The target is a DUF503 domain-containing protein from Clostridia. The binder is a nanobody, a single antibody domain that reaches its target mainly through three loops, CDR1, CDR2 and CDR3. Residues are numbered sequentially along each chain shown.

Target sequence: MLVVGICSFDLLLHEGASLKEKRMIVQSLMKRVSSRYNVSVAEIDKQDKWQIAGIGFSCVGNDRRHVERMLQEILRFIEADGRGEVMNIEREMIT

Starting nanobody sequence: QVQLVESGGGLVQSGDSLRLSCTASGRIDDDYMLGWYRQAPGKRRELVADIAGGDDTDLADSVKGRFTISRDNTKDTVYLQMNSLKPEDTAVYYCNALDLSNAQQYWGKGTQVTVSS

Co-folded model of the target and the binder:
């Protein structure tokens, strides 16, 4: 059966001197996420802010528990990057 | 338009080392994230390693401790040093460049690496 997991969050970057530096960090992080996981990921909010980015991603699967674990694993991967703090997490499962 | 040309592939024995190179036709600098991906027959293309900036690297778990990625911006080149090669490393290896400023991606044509037992 179709399961879609949706997650959004804010990434507060530990350091940043410019909007360009924020965008480069966010882009590299999103590339790493999409390279490791079968997800669609994008910056969805706060594109004009220096040290914070609104990021959203979605995962498709056929098992609710697997999709839930994948959402958590992706968030842990982003936190483990160490360049930002994950805040304001919102999740939704569509079945 | 950036063109990427891989080199250094070939046939080697299990336990051997190889060094892959990928040279860009245009200038690449720290605004580019560079990477190596591989695809074995019947499998999906997978990340091997990437590098952003001078030393911001990520490696797939299957190659940690064996492979190293590096870049030389003065030669517009990214390298993959592959040590302790195993038959399961057999694949076509593709170079990737992502312009972090505009999200434009470029792919090389790939180079074959074959590791015999």
């Amino acid at each position: 059966m179709l399961v879609v997991g949706i997650c959004s969050f804010d990434l507060l970057l530990h350091e940043g001197a410019s909007l360009k530096e924020k965008r480069m960090i966010v882009q590299s992080l999103m590339k790493r996420v999409s390279s490791r996981y079968n997800v669609s990921v994008a910056e969805i909010d706060k594109q004009d802010k220096w040290q914070i980015a609104g990021i959203g991603f979605s995962c498709v699967g056929n098992d609710r528990r697997h999709v839930e674990r994948m959402l958590q694993e992706i968030l842990r991967f982003i936190e483990a990057d160490g360049r930002g703090e994950v805040m304001n997490i919102e999740r939704e499962m569509i079945t | 338009q950036v063109q990427l040309v891989e080199s250094g592939g070939g046939l080697v024995q299990s336990g051997d080392s190889l060094r892959l190179s990928c040279t860009a036709s245009g200038r690449i600098d720290d605004d580019y994230m560079l990477g190596w991906y591989r695809q074995a027959p019947g499998k999906r293309r997978e990340l091997v390693a990437d590098i952003a900036g001078g030393d911001d690297t990520d490696l797939a778990d299957s190659v940690k401790g064996r492979f190293t990625i590096s870049r030389d911006n003065t030669k517009d080149t990214v390298y993959l040093q592959m040590n302790s090669l195993k038959p399961e490393d057999t694949a076509v290896y593709y170079c990737n460049a992502l312009d972090l400023s505009n999200a434009q991606q470029y792919w090389g044509k790939g180079t074959q690496v074959t590791v015999s037992s």

Structures and outcomes alike were computed by a model; nothing here was measured.

The modelled site lay mostly on target helices and was rich in positive charge: Lys20, Arg23, Lys31, Arg32 and Arg36, with Arg83 on a nearby loop. Met24, Gln27, Ser28 and Ser35 offered less charged surface between them. The starting binder met the basic residues with acids. Asp31 in CDR1 paired with Lys20, while in CDR2 Asp50 and Asp56 paired with Arg32, Asp56 also with Arg83, and Asp58 with Arg36. Met33 lay against Ser28, Lys31 and Arg32. In CDR3, Leu98 rested on Lys31, Leu100 covered Met24, Gln27 and Ser28, and Gln105 hydrogen-bonded to Lys31. The framework residues Tyr37 and Leu47 met Ser35. This design was the first parent, the running best against which each variant was compared.

### Variant 1: positions 58 and 100

The replacements were Asp58 to Phe and Leu100 to Trp. In the parent, Asp58 lay against Arg32 and formed a salt bridge with Arg36, while Leu100 covered Met24, Gln27 and Ser28.

Were the binder to take on both, the predicted result would be a large loss of binding. The parent was kept. The model gave no trustworthy placement for the variant, so its new contacts could not be read. One likely factor is that Phe58 had no charge to pair with Arg36; the share owed to Trp100 is unknown.

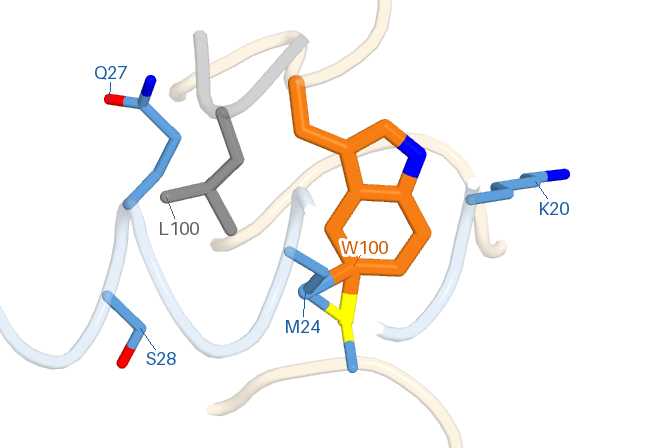
Leu100 to Trp, with the old side chain gray, the new one orange and target residues Lys20, Met24, Gln27 and Ser28 blue. Only one of the repeated predictions is pictured each time, with dashes for its possible hydrogen bonds; only those that persist from model to model count as bonds in the text.

### Variant 2: positions 96 and 98

Two CDR3 replacements came together: Asn96 to Leu and Leu98 to Arg. Asn96 had only a slight contact with the target's Lys31, whereas Leu98 rested firmly against it.

Should this pair be adopted, the target would be held much more weakly, by the model's prediction. The parent stayed in place. Again the variant's position was too uncertain to yield contacts. Arg98 would have brought a positive charge towards Lys31, and repulsion may have contributed, though Leu96 was not tested apart from it.

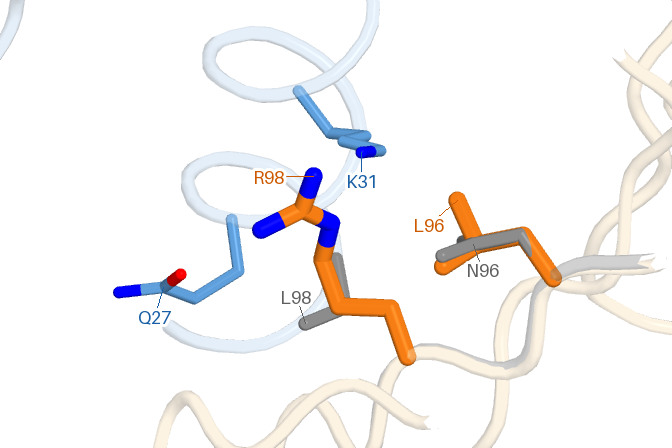
Leu98 to Arg and Asn96 to Leu, the variant laid onto the parent's pose, with target residues Gln27 and Lys31.

### Variant 3: positions 50 and 56

Here Asp50 became His and Asp56 became Leu. Asp50 paired with the target's Arg32. Asp56 formed salt bridges with Arg32 and Arg83, and its backbone hydrogen-bonded to Arg32.

For this variant, predicted binding to the target probably deteriorates, and by a wide margin. The parent was unchanged. No dependable pose emerged. Both replacements removed a negative charge from a strongly basic patch, which probably mattered, but the two effects cannot be separated.

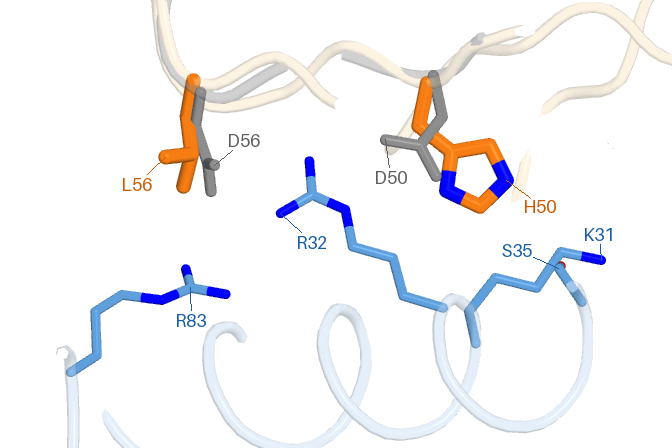
Asp56 to Leu and Asp50 to His, the variant laid onto the parent's pose, with target residues Lys31, Arg32, Ser35 and Arg83.

### Variant 4: positions 31 and 56

Asp31 to Asn was combined with Asp56 to Gly. Asp31 formed a salt bridge with Lys20 and lay against Met24; Asp56 had the paired contacts with Arg32 and Arg83 described above.

Were the binder to take on these replacements, the expected result would be a large loss of binding. The parent was retained. The model could not settle the variant's position. Asn is close to Asp in size but uncharged, and Gly has no side chain, so the likely cost was lost charge pairing at one or both positions.

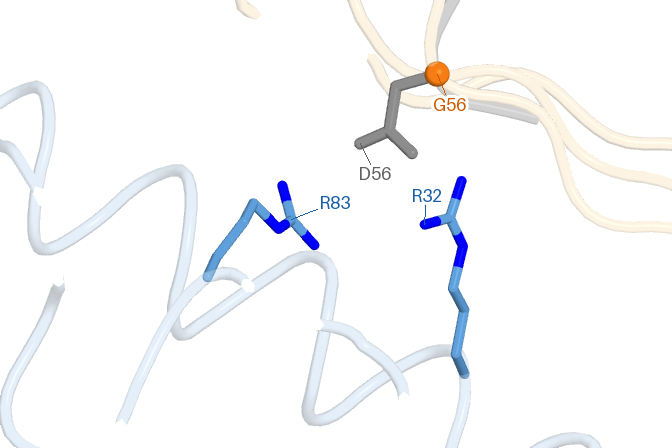
Asp56 to Gly, the variant laid onto the parent's pose, with target residues Arg32 and Arg83.

### Variant 5: positions 58 and 103

Asp58, the partner of Arg36, became Val. In CDR3, Ala103, which only grazed the target's Gln27, became Gly.

Should both be adopted, the target would be held more weakly, according to the prediction: a plain loss. The parent did not change. Val58 still lay against Arg32, but the salt bridge to Arg36 was gone, as was the backbone hydrogen bond from Leu59 to Arg36. Gly103 kept the same light touch. The loss of charge at position 58 is the likelier cause, since Val cannot pair with Arg.

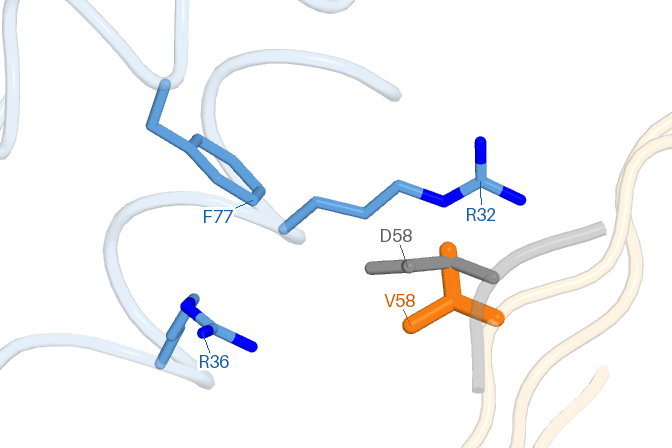
Asp58 to Val, with target residues Arg32, Arg36 and Phe77.

### Variant 6: positions 103 and 105

Ala103 to Gly appeared again, this time with Gln105 to Glu. Ala103 had its slight contact with Gln27, and Gln105 hydrogen-bonded to Lys31.

For this variant, predicted binding to the target probably improves, and plainly so. Both replacements were carried forward into a new parent. Glu105 now formed a salt bridge with Lys31, while Gly103 touched Gln27 as lightly as Ala had. The added negative charge opposite Lys31 is a reasonable explanation, although Gly103 may have contributed.

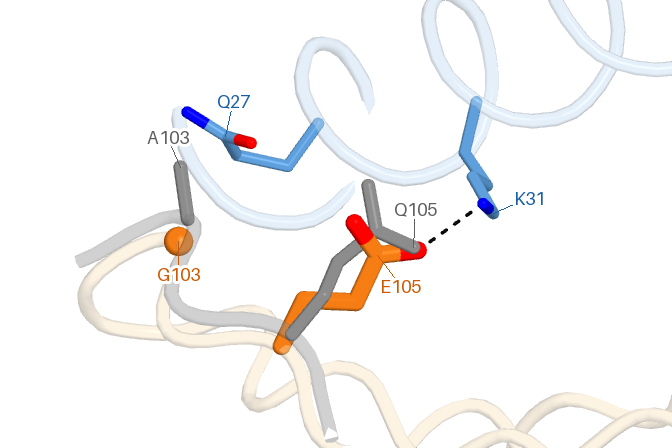
Gln105 to Glu and Ala103 to Gly, with target residues Gln27 and Lys31.

### Variant 7: positions 57 and 58

In CDR2, Thr57 became Glu and Asp58 became Glu. Thr57 had a marginal contact with Arg32; Asp58 held Arg36 by a salt bridge and lay against Arg32.

Were the binder to take on this pair, the predicted result would be essentially no change in binding. The parent was kept. Glu58 preserved the bridge to Arg36 and the contact with Arg32, and also reached Phe77. Glu57 added little, and Met33 lost its contact with Arg32. Keeping the acid at position 58 probably explains the near-equal outcome.

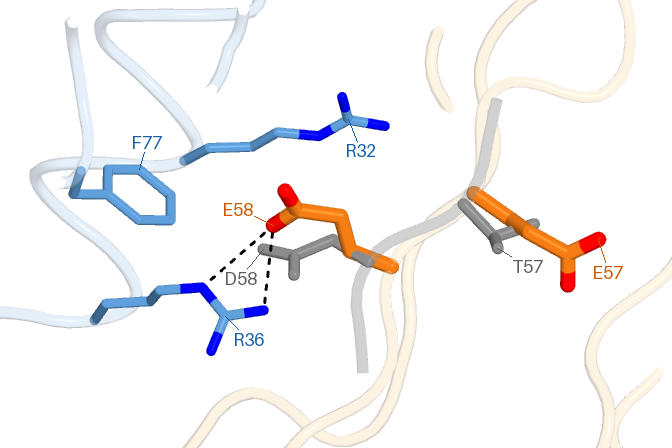
Asp58 to Glu and Thr57 to Glu, with target residues Arg32, Arg36 and Phe77.

### Variant 8: positions 100 and 103

Leu100 to Phe was joined by Gly103 to Gln. Leu100 covered Met24, Gln27 and Ser28, and Gly103 made only a faint contact with Gln27.

Should these be adopted, the target would be held about equally tightly, as modelled. The parent stood. Phe100 kept all of Leu's contacts, added Arg23, and gained a backbone hydrogen bond to Gln27, against which Gln103 also settled. Asp31, however, lost its contact with Met24. Phe is hydrophobic like Leu, which may be why it was tolerated.

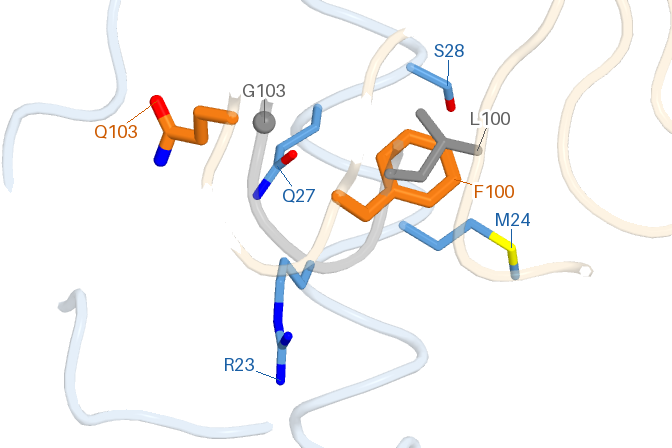
Leu100 to Phe and Gly103 to Gln, with target residues Arg23, Met24, Gln27 and Ser28.

### Variant 9: positions 31 and 56

Asp31 to Thr was paired with Asp56 to Gly. The parent's Asp31 bridged to Lys20 and lay against Met24; its Asp56 bridged to Arg32 and Arg83.

For this variant, predicted binding to the target probably deteriorates, by a plain margin. The parent remained. Thr31 still met Met24 but had no bridge to Lys20. Gly56 kept the backbone hydrogen bond to Arg32 and lost both salt bridges. The missing charges are the likely reason, with no way to divide the blame.

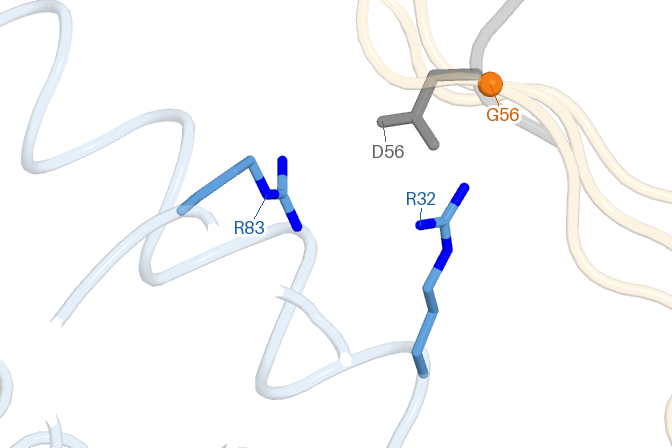
Asp56 to Gly, with target residues Arg32 and Arg83.

### Variant 10: positions 33 and 58

Met33 became Asp, and Asp58 became Gln. Met33 lay against Ser28, Lys31 and Arg32, while Asp58 made its salt bridge with Arg36.

Were the binder to take on both, the expected result would be a large loss of binding. The parent was unchanged. No reliable pose was obtained. Gln58 is polar but uncharged, so it could not replace the bridge to Arg36; whether Asp33 helped or harmed is unresolved.

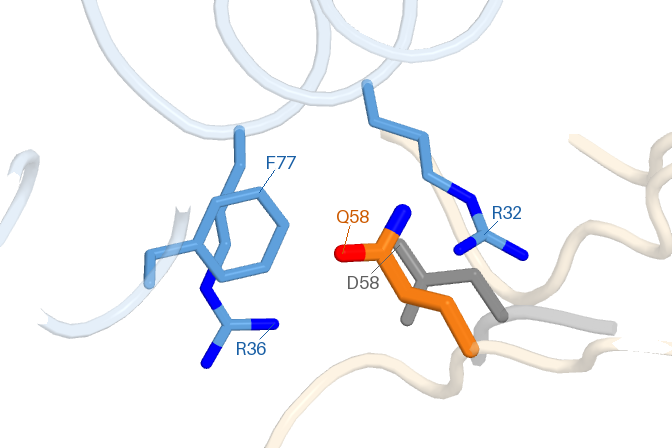
Asp58 to Gln, with target residues Arg32, Arg36 and Phe77.

### Variant 11: positions 33 and 105

Met33 to Phe was combined with Glu105 to Asp. Met33 touched Ser28, Lys31 and Arg32; Glu105 formed the salt bridge with Lys31.

Should this pair be adopted, the target would be held much more weakly, by prediction. The parent stayed. Yet Phe33 met the same three residues, and Asp105 still bridged to Lys31. The only listed loss was Asp31's contact with Met24, so the contacts do not account for so large a drop.

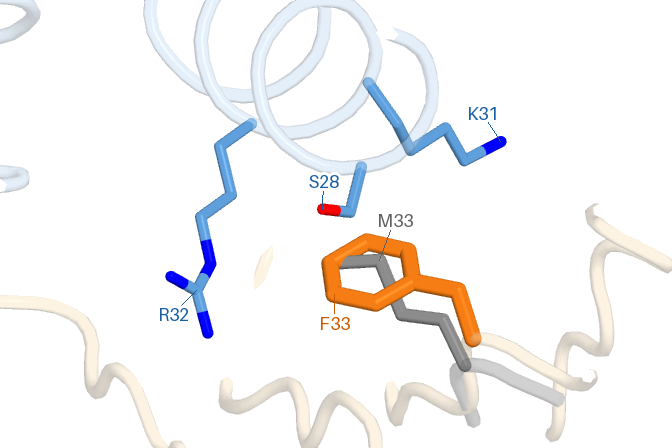
Met33 to Phe, with target residues Ser28, Lys31 and Arg32.

### Variant 12: positions 50 and 100

Asp50 and Leu100 both became Tyr. Asp50 paired with Arg32, and Leu100 covered Met24, Gln27 and Ser28.

For this variant, predicted binding to the target probably deteriorates severely. The parent was retained. The model offered no pose worth interpreting. Tyr50 lacks the negative charge that met Arg32, a plausible cause, but Tyr100 could also have contributed.

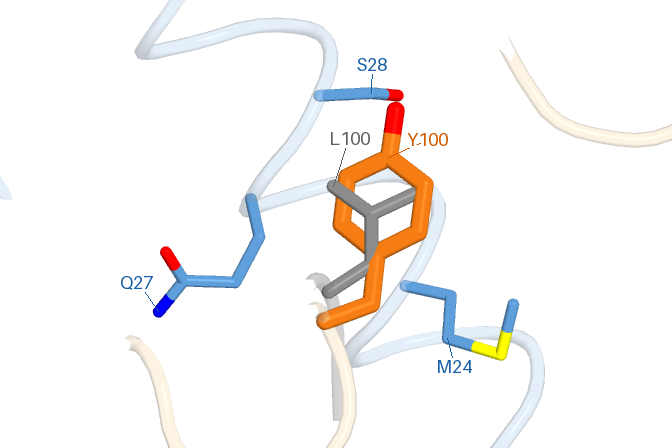
Leu100 to Tyr, the variant laid onto the parent's pose, with target residues Met24, Gln27 and Ser28.

### Variant 13: positions 33 and 54

Met33 became Asn, and Gly54 became Pro. Met33 spanned Ser28, Lys31 and Arg32; Gly54 had no lasting contact with the target.

Were the binder to take on these replacements, the predicted result would be a large loss of binding. The parent did not change. Asn33 kept only a trace of contact with Lys31, and Pro54 made none. Asn's shorter side chain probably gave up useful surface, though Pro can also stiffen a loop, and its effect was not isolated.

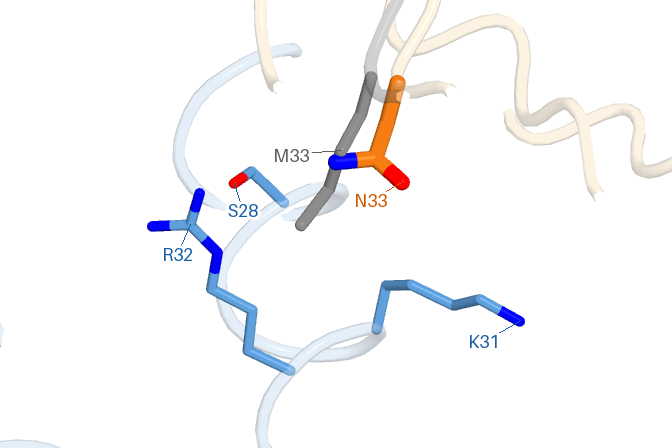
Met33 to Asn, with target residues Ser28, Lys31 and Arg32.

### Variant 14: positions 33 and 59

Met33 to Gln came with Leu59 to Met. Met33 had its contacts with Ser28, Lys31 and Arg32, and Leu59 hydrogen-bonded to Arg36 through its backbone.

Should both be adopted, the target would be held more tightly, according to the model. Both were carried forward, giving a new parent. Gln33 hydrogen-bonded to Ser28 and lay against it, giving up Lys31 and Arg32. Met59 kept the backbone bond to Arg36. A polar side chain meeting polar Ser28 may explain the gain, but Met59's share is unknown.

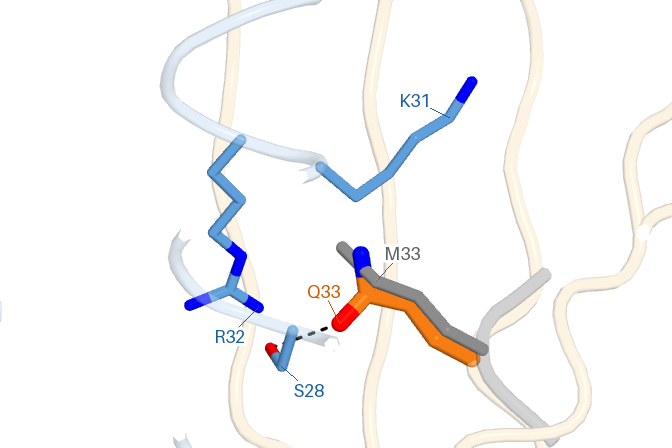
Met33 to Gln, with target residues Ser28, Lys31 and Arg32.

### Variant 15: positions 33 and 96

Gln33, now bonded to Ser28, became Lys. Asn96, still only lightly in contact with Lys31, became Phe.

For this variant, predicted binding to the target probably deteriorates by a large margin. The parent was kept. Its placement could not be trusted. Lys33 would have added positive charge to a site already crowded with it, a likely handicap, while the effect of Phe96 remains open.

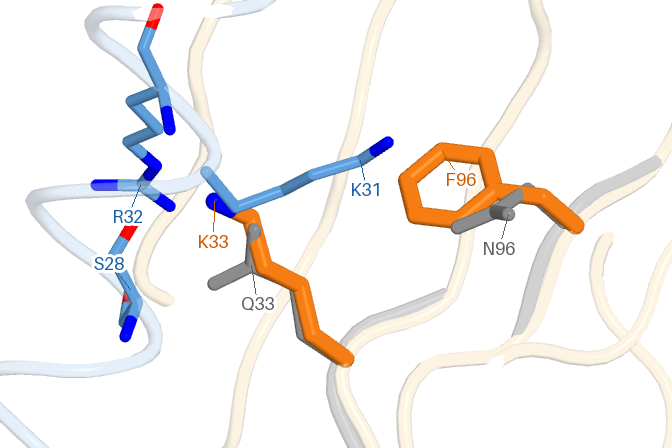
Gln33 to Lys and Asn96 to Phe, the variant laid onto the parent's pose, with target residues Ser28, Lys31 and Arg32.

### Variant 16: positions 33 and 58

Gln33 to Ile was joined by Asp58 to Lys. Gln33 hydrogen-bonded to Ser28, and Asp58 bridged to Arg36.

Were the binder to take on both, the expected result would be a large loss of binding. The parent stood. No firm pose resulted. Lys58 reversed the charge facing Arg36, so attraction probably gave way to repulsion; Ile33 also lacked the polar group that met Ser28.

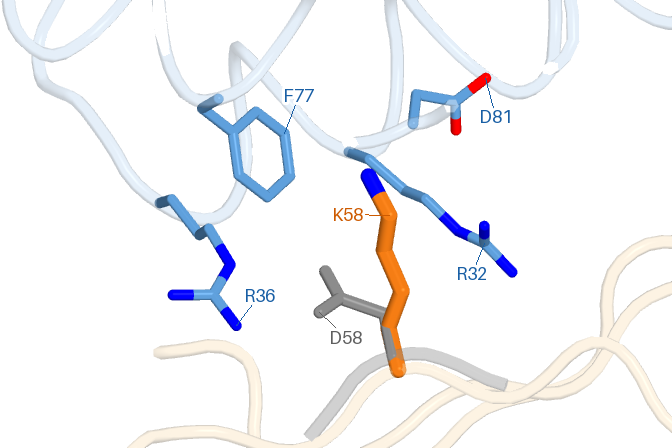
Asp58 to Lys, the variant laid onto the parent's pose, with target residues Arg32, Arg36, Phe77 and Asp81.

### Variant 17: positions 96 and 103

Asn96 and Gly103 both became Gln. Each had made only a slight contact, Asn96 with Lys31 and Gly103 with Gln27.

Should these be adopted, the target would be held much more weakly, by prediction. The parent was unchanged. The binder shifted on the target: Gln103 now lay against Met70, Gln96 had no lasting contact, and Tyr37 lost Ser35. The shift accompanied the loss, but the contacts do not show which replacement caused it.

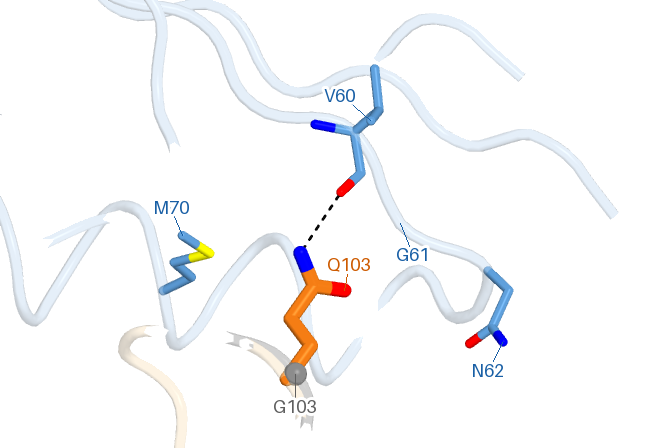
Gly103 to Gln, the old binder laid onto the new pose, with target residues Val60, Gly61, Asn62 and Met70.

### The best design and what the target wants

The best design overall was the parent set by variant 14. It differed from the start by Met33 to Gln, Leu59 to Met, Ala103 to Gly and Gln105 to Glu, and was predicted to bind better, with moderate confidence in its modelled interface.

Final nanobody sequence: QVQLVESGGGLVQSGDSLRLSCTASGRIDDDYQLGWYRQAPGKRRELVADIAGGDDTDMADSVKGRFTISRDNTKDTVYLQMNSLKPEDTAVYYCNALDLSNGQEYWGKGTQVTVSS

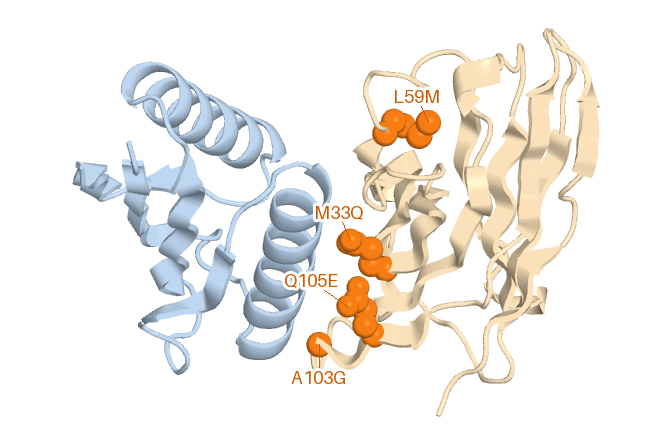
The whole final complex, target pale blue and binder pale orange, with the side chains that differ from the start as orange spheres.

The predictions favor a binder that meets this basic surface with well-placed acids. Position 58 gives the clearest lesson: Asp and Glu both paired with Arg36, whereas every variant with Phe, Val, Gln or Lys there fared worse. Acids also look valuable at 31, 50 and 56, facing Lys20, Arg32 and Arg83, although their replacements were never tested alone. At 105, Glu opposite Lys31 accompanied a gain; Asp kept that bridge in a variant that failed alongside Phe33.

Position 100 favors a hydrophobic side chain over Met24, Gln27 and Ser28. Leu served well and Phe was tolerated, while Trp and Tyr appeared only in failed pairs. Leu98 is best kept against Lys31, with Arg there a probable risk. Position 33 is demanding: Gln, touching Ser28, did best, while Asp, Phe, Asn, Lys and Ile all appeared in variants with large predicted losses, not all explained by contacts. Asn96 is also safest left alone, since Leu, Phe and Gln each came with a large loss, though always beside another replacement.

Above all, the predictions advise against removing acids that face the target's Lys and Arg residues, or adding positive charge beside them.